The target was an excisionase family DNA-binding protein from Turicibacter sanguinis.

Target sequence: MAKVQVEIKDKKLLTVAEVSALLNISDPTIRKIIKAGDLPILRIGKNILIYAYEVDEFCKRMTHKQLDFETATWSDIDYSQIGA

Starting nanobody: DVQLVESGGGLVQAGGSLRLSCAASGFDISRDPMYWGRQAPGKGREWVSGIRANPDIAAYASSVKGRFTISRDNAKNTLYLQMNNLKPEDTALYYCAKRERGYAITTSLSDLDYWGQGTQVTVSS

Here is the predicted structure of the unmutated complex.
Amino acid sequence: MAKVQVEIKDKKLLTVAEVSALLNISDPTIRKIIKAGDLPILRIGKNILIYAYEVDEFCKRMTHKQLDFETATWSDIDYSQIGA
Amino acid sequence: DVQLVESGGGLVQAGGSLRLSCAASGFDISRDPMYWGRQAPGKGREWVSGIRANPDIAAYASSVKGRFTISRDNAKNTLYLQMNNLKPEDTALYYCAKRERGYAITTSLSDLDYWGQGTQVTVSS
């Protein structure tokens, strides 16, 4: 049987590669975000999948924030440091 | 109905120890990030510590790192703050807190939606 093609914007469950494409964030960086616990996942076998709703909620939570991967904490962006 | 009730505060000599408790109800403490904040007399609130699970991570303000330990007992739905080597500058009203939604630890107090009434810690010199 031919597989049904679904646009990324219409998918319910996304791969890491699809989230990488949607967010313009590299695959390794998405995996770091997942390891830090910032983006909830589910697994079917070994496959990491992300519910599309959680991608949107992640974007909302990260607005005005920066993630420190070493401490696995969010903090407010210091806009006085933005420039150059 | 989220409720957070702190206890275990008191008067202690500098160098002493206290363990604070925060009894939580209305949610499962094992799944949500939990926090301690404090407010010294005449000052604004200060973020002290946060803890989350999956992965297990604890974070601390630099002023308390190495002296304070955040932990929780999921069976009792209770958050703890073990405070060692207390200093007069640790004198404050201590609050536990949580965010409505989120998974990672935030250091932004404005992100915290629920706060307890607080328990007073006074450290004499």

All structures and binding changes here were computed predictions, not lab measurements.

The first variant changed the binder's proline 55 to threonine in CDR2 and arginine 101 to glycine in CDR3 (numbered sequentially along the chain). The template, meaning the best design so far, was the starting nanobody, which had no reliable position on the target and so no contacts to assign. Predicted binding was weaker. Both edits could loosen their loops, but the variant's placement was also too uncertain to show a cause.

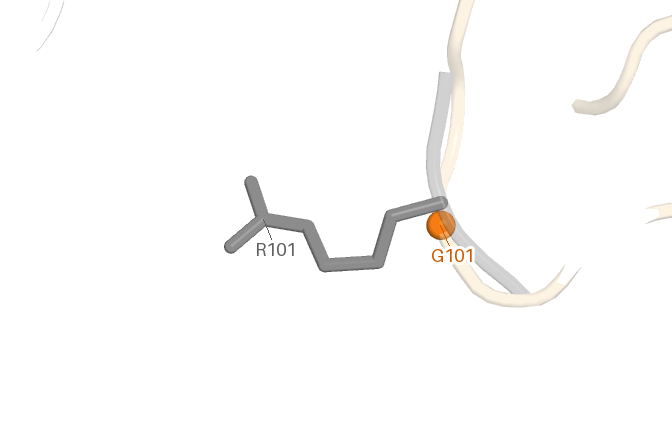
Arginine 101 to glycine, with the old binder overlaid on the new pose: old side chain gray, new one orange, and no target residue (otherwise blue) near enough to draw. The close-ups each come from a single predicted structure, whose polar contacts are dashed; the text counts only contacts that most of the models share.

Proline 55 to tryptophan came next, with arginine 101 to valine, tyrosine 103 to methionine and threonine 106 to isoleucine in CDR3. This variant was predicted to bind worse. The greasier loops did not produce a defined binding mode.

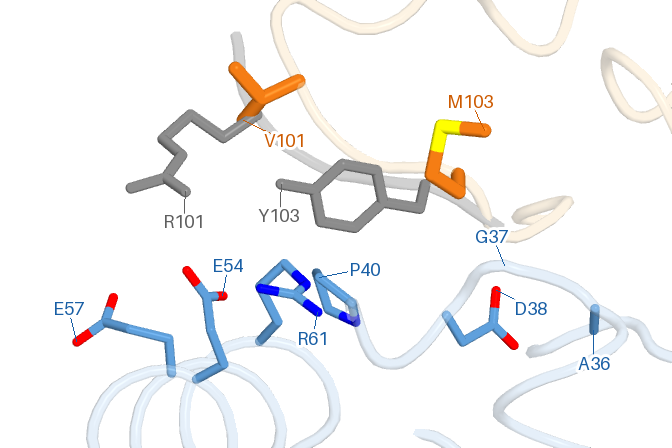
Tyrosine 103 to methionine and arginine 101 to valine, near target Asp38, Pro40, Glu54 and Arg61.

An all-CDR3 variant combined tyrosine 103 to leucine, isoleucine 105 to valine, serine 108 to arginine and aspartate 111 to methionine. Predicted binding weakened. The loop became more positive and lost an aromatic ring, but no trustworthy contacts tied either change to the result.

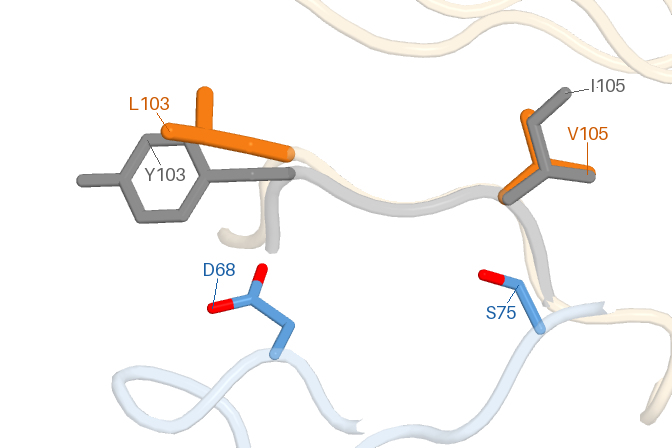
Tyrosine 103 to leucine and isoleucine 105 to valine, with the old binder overlaid on the new pose, by target Asp68 and Ser75.

Arginine 52 to asparagine in CDR2 was tried with arginine 99 to tryptophan, alanine 104 to arginine and serine 108 to arginine in CDR3. The set was predicted to bind worse than the template. Long, charged side chains may have fitted poorly where small ones had been, though the placement remained uncertain.

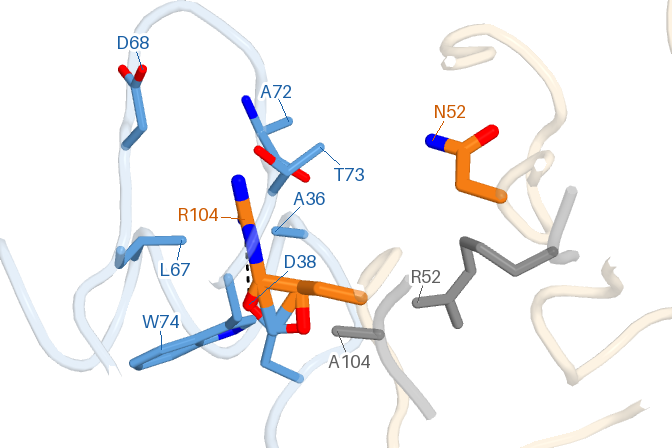
Alanine 104 to arginine and arginine 52 to asparagine, near target Ala36, Asp38, Ala72 and Trp74.

Another variant carried isoleucine 57 to threonine in CDR2, plus arginine 99 to glutamate and arginine 101 to glycine. Its predicted binding was weaker. Making CDR3 considerably more negative did not settle the nanobody on a site in this combination.

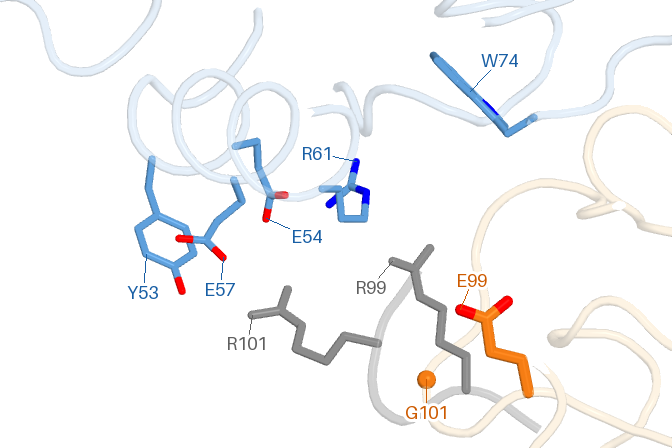
Arginine 101 to glycine and arginine 99 to glutamate, with target Tyr53, Glu54, Glu57 and Arg61.

Within CDR3, glycine 102 to tyrosine was combined with tyrosine 103 to isoleucine, threonine 107 to serine and aspartate 111 to asparagine. The variant was predicted to bind worse. In effect, the aromatic ring moved back one position at the expense of a flexible glycine, which may have disturbed the loop.

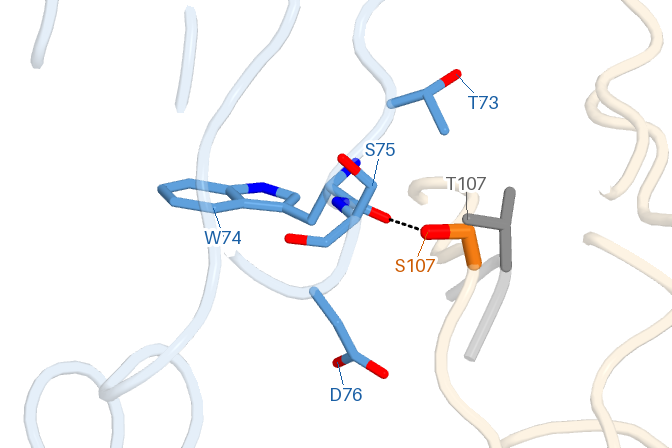
Threonine 107 to serine, beside target Thr73, Trp74, Ser75 and Asp76.

Alanine 59 to glutamine in CDR2 came with tyrosine 103 to leucine, threonine 107 to tyrosine and aspartate 111 to tyrosine. Predicted binding fell below the template's. The new rings offered more surface to bury, but no dependable packing emerged.

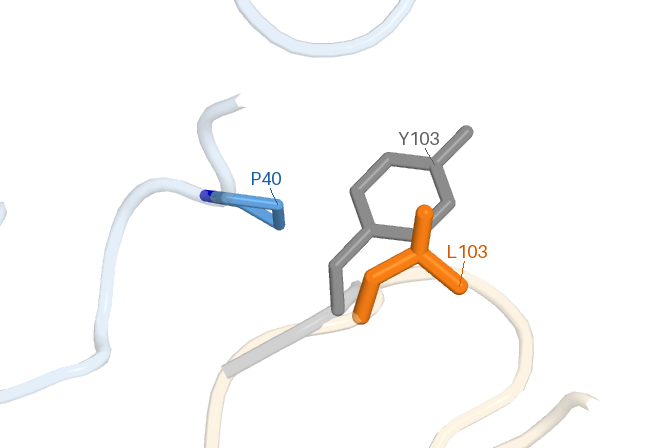
Tyrosine 103 to leucine, with the old binder overlaid on the new pose, next to target Pro40.

The next pair was arginine 52 to tyrosine and arginine 99 to glutamine. Removing these two positive charges gave weaker predicted binding. Without a credible complex, the cause stayed open.

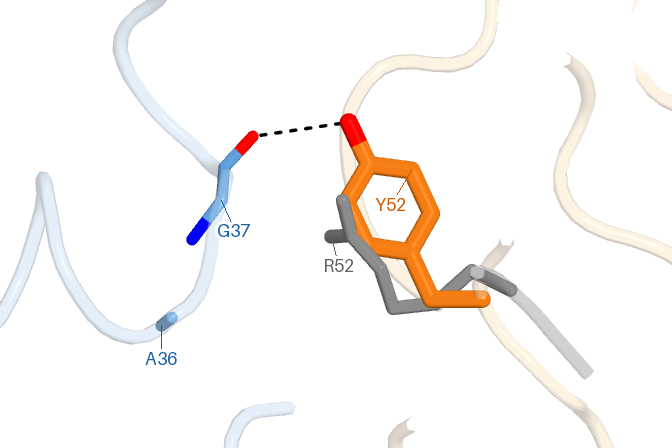
Arginine 52 to tyrosine, near target Ala36 and Gly37.

Arginine 99 to valine and alanine 104 to leucine put two branched, nonpolar side chains into CDR3. This pair was predicted to bind worse, and it gave no reliable contacts to explain why.

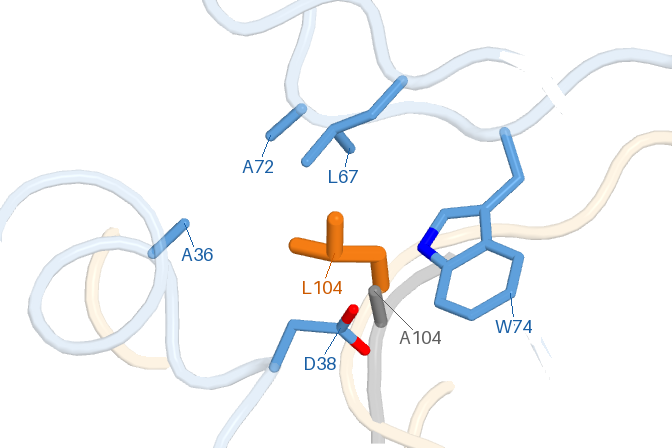
Alanine 104 to leucine, among target Ala36, Asp38, Leu67, Ala72 and Trp74.

Three CDR2 edits, arginine 52 to glycine, asparagine 54 to tyrosine and proline 55 to serine, accompanied isoleucine 105 to leucine. Predicted binding was weaker. Gaining a glycine while losing a proline could have made CDR2 too mobile, although that was an inference from chemistry alone.

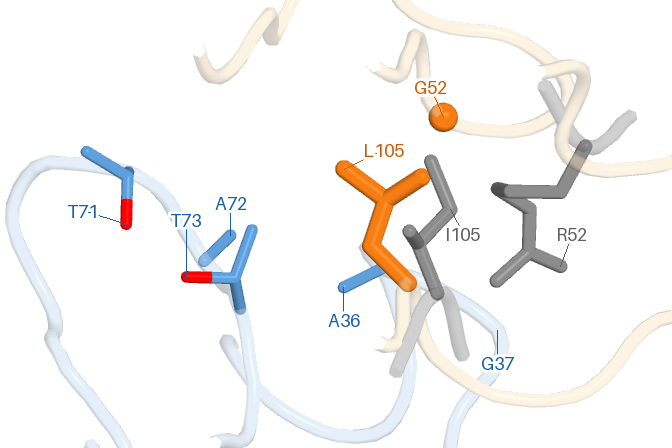
Isoleucine 105 to leucine and arginine 52 to glycine, with target Ala36, Gly37, Ala72 and Thr73.

Isoleucine 57 to valine was grouped with arginine 99 to phenylalanine, tyrosine 103 to isoleucine and threonine 107 to glutamate. The resulting nanobody was predicted to bind worse. Its position was unresolved, and no single edit could be blamed.

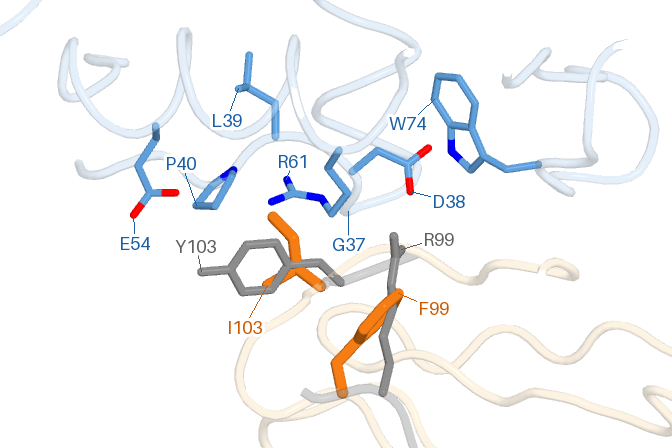
Tyrosine 103 to isoleucine and arginine 99 to phenylalanine, near target Asp38, Pro40, Glu54 and Trp74.

Aspartate 28 to threonine in CDR1 joined proline 55 to threonine and arginine 101 to glycine. Predicted binding was weaker than the template's, so removing the CDR1 charge did not turn the first variant's pair into a gain.

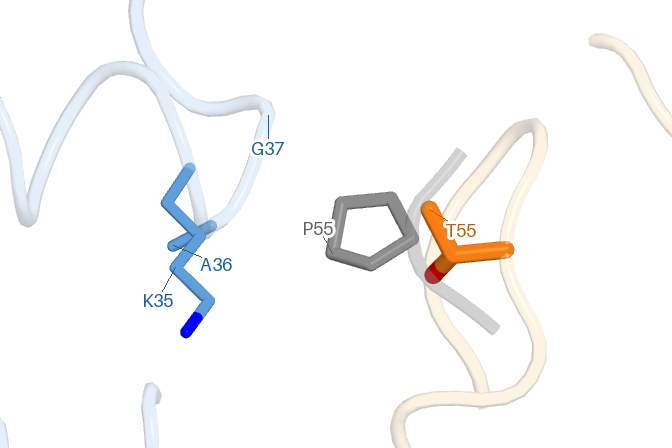
Proline 55 to threonine, by target Lys35, Ala36 and Gly37.

Arginine 101 to lysine, tyrosine 103 to leucine, threonine 107 to lysine and serine 108 to threonine were tested together. The variant was predicted to bind worse and had no settled placement. Every set replacing Tyr103 had now lost ground, which suggested a role for its ring without isolating one.

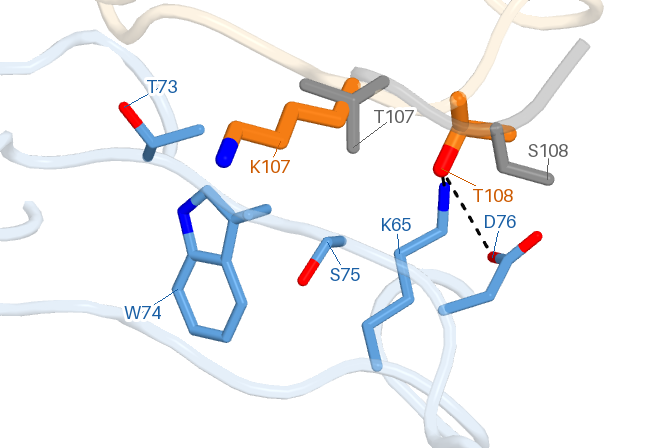
Threonine 107 to lysine and serine 108 to threonine, with target Lys65, Thr73, Trp74 and Asp76.

Aspartate 56 to glycine in CDR2 was combined with isoleucine 57 to threonine and arginine 101 to glycine, none of which had assignable contacts in the template. Predicted binding was stronger, and this variant became the template. The nanobody now had a defined position, with CDR3 along a target strand, yet none of the new residues touched the target consistently. The edits may have acted through loop shape or by removing unfavorable side chains. Thr57 and Gly101 had earlier lost alongside Glu99, so the difference lay in gaining Gly56, keeping Arg99, or both.

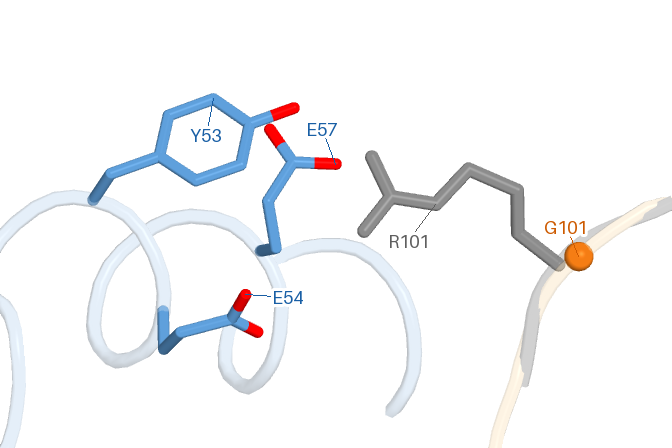
Arginine 101 to glycine, near target Tyr53, Glu54 and Glu57.

On that template came isoleucine 105 to arginine, threonine 107 to isoleucine, serine 108 to arginine and aspartate 111 to tyrosine. Binder Ile105 and Thr107 had rested against target Thr73 and made backbone-to-backbone hydrogen bonds with target Trp74, with Thr107 adding another bond to that backbone. Binder Ser108 had hydrogen-bonded to target Asp76, while Asp111 had formed a salt bridge with target Lys65 despite lying near the like-charged Asp76. Predicted binding was far weaker, and the defined placement vanished. The likely reason was that the edits removed two hydroxyls and an acid suited to this strand edge, while adding bulk that could disrupt the backbone pairing.

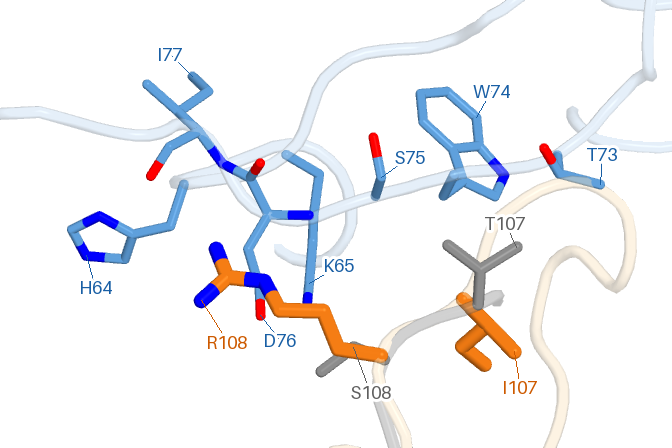
Threonine 107 to isoleucine and serine 108 to arginine, overlaid on the template's pose, with target Lys65, Thr73, Trp74 and Asp76.

Alanine 104 to tyrosine was paired with threonine 106 to alanine. In the template, Ala104 had nestled against target Asp38 and Trp74, whereas Thr106 had only grazed Trp74. This variant was predicted to bind far worse and could not be placed reliably. A tyrosine probably overfilled a space suited to a methyl group, in keeping with the earlier arginine and leucine variants at 104, though losing Thr106 may also have mattered.

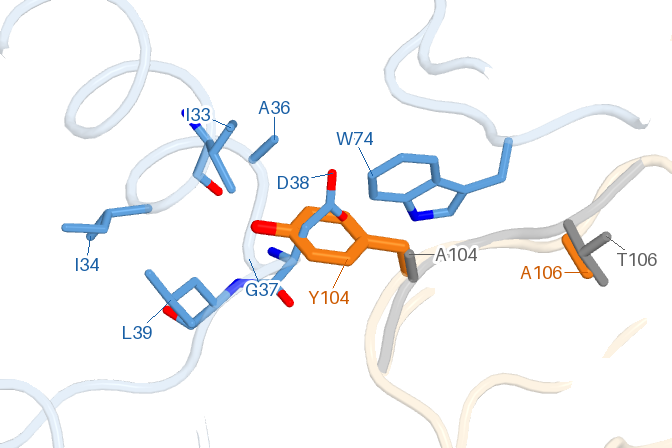
Alanine 104 to tyrosine and threonine 106 to alanine, overlaid on the template's pose, near target Ala36, Gly37, Asp38 and Trp74.

Aspartate 32 to asparagine and proline 33 to valine in CDR1 were tried with proline 55 to threonine and arginine 99 to glutamate. Pro55 had brushed target Lys35, and the other three had made no lasting contact. Predicted binding was far stronger, and all four edits entered the template. Thr55 hydrogen-bonded to the backbone of target Ala36, while the other new residues still lacked steady contacts. Elsewhere, binder Asn54 gained packing and a hydrogen bond with the backbone of target Gly37, and framework Trp47 settled against target Thr73. Threonine can donate a hydrogen bond where proline cannot, which plausibly helped. However, Thr55 and Glu99 had both appeared in weaker variants of the starting design, so any benefit seemed to depend on the surrounding sequence.

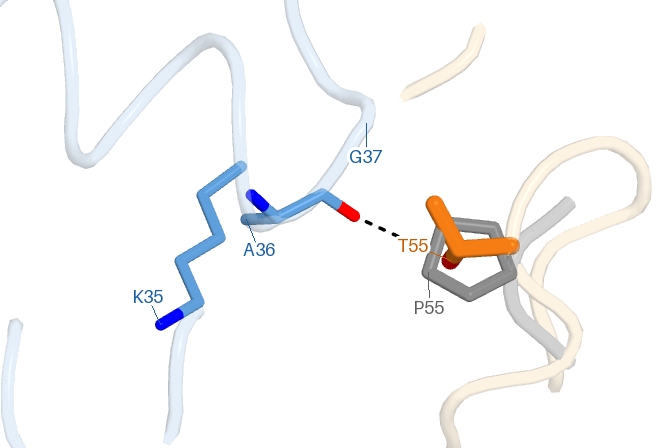
Proline 55 to threonine, alongside target Lys35, Ala36 and Gly37.

Isoleucine 29 to phenylalanine in CDR1 came with asparagine 54 to tyrosine. Ile29 had made no consistent contact, while Asn54 had leaned on target Gly37 and bonded to its backbone. The variant was predicted to bind better, and both edits were kept. Neither ring touched the target steadily. The Gly37 contacts and the binder's Trp47 packing were lost, while Thr55 gained packing against target Ala36. These contacts did not readily explain the gain, which may have come from a shift in loop shape.

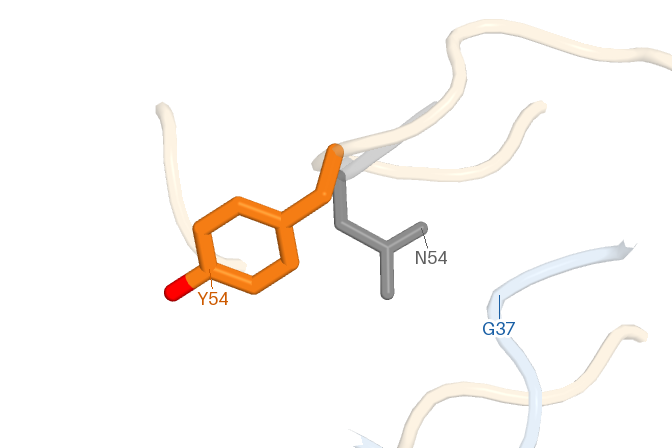
Asparagine 54 to tyrosine, next to target Gly37.

That variant was the best overall, with a confidently modelled interface and far stronger predicted binding than the start. Its new residues were Phe29, Asn32, Val33, Tyr54, Thr55, Gly56, Thr57, Glu99 and Gly101.

Final sequence: DVQLVESGGGLVQAGGSLRLSCAASGFDFSRNVMYWGRQAPGKGREWVSGIRAYTGTAAYASSVKGRFTISRDNAKNTLYLQMNNLKPEDTALYYCAKEEGGYAITTSLSDLDYWGQGTQVTVSS

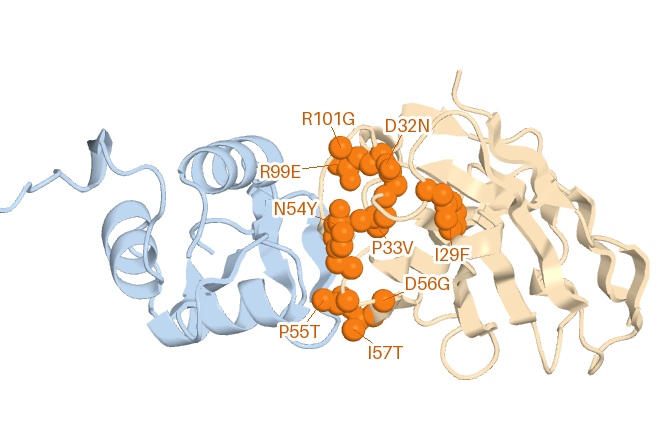
The whole final complex, with the target pale blue, the binder pale orange and side chains that differ from the start as orange spheres.

The predictions favored a binder whose CDR3 paired with the target strand around Trp74, using residues present from the start. Ile105 and Thr107 supplied branched side chains against target Thr73 and hydrogen bonds to the Trp74 backbone. A small hydroxyl at 108 suited target Asp76, and an acid at 111 met target Lys65. Position 104 did best as a small alanine against target Asp38 and Trp74. Tyr103 provided a ring against target Asp38, Pro40 and Glu54, plus a hydrogen bond to Glu54.

In CDR2, the predictions favored Arg52, which formed a salt bridge with target Asp38 and bonded to the backbones of target Ala36 and Ala72, and a small hydrogen-bonding threonine at 55 against Ala36. They disfavored sets that enlarged 104, replaced Arg52 or Tyr103, or put bulky or positive side chains at 105, 107, 108 and 111. Because edits always came in groups, these preferences remained inferences, but every predicted gain left that core intact and changed the loop positions around it.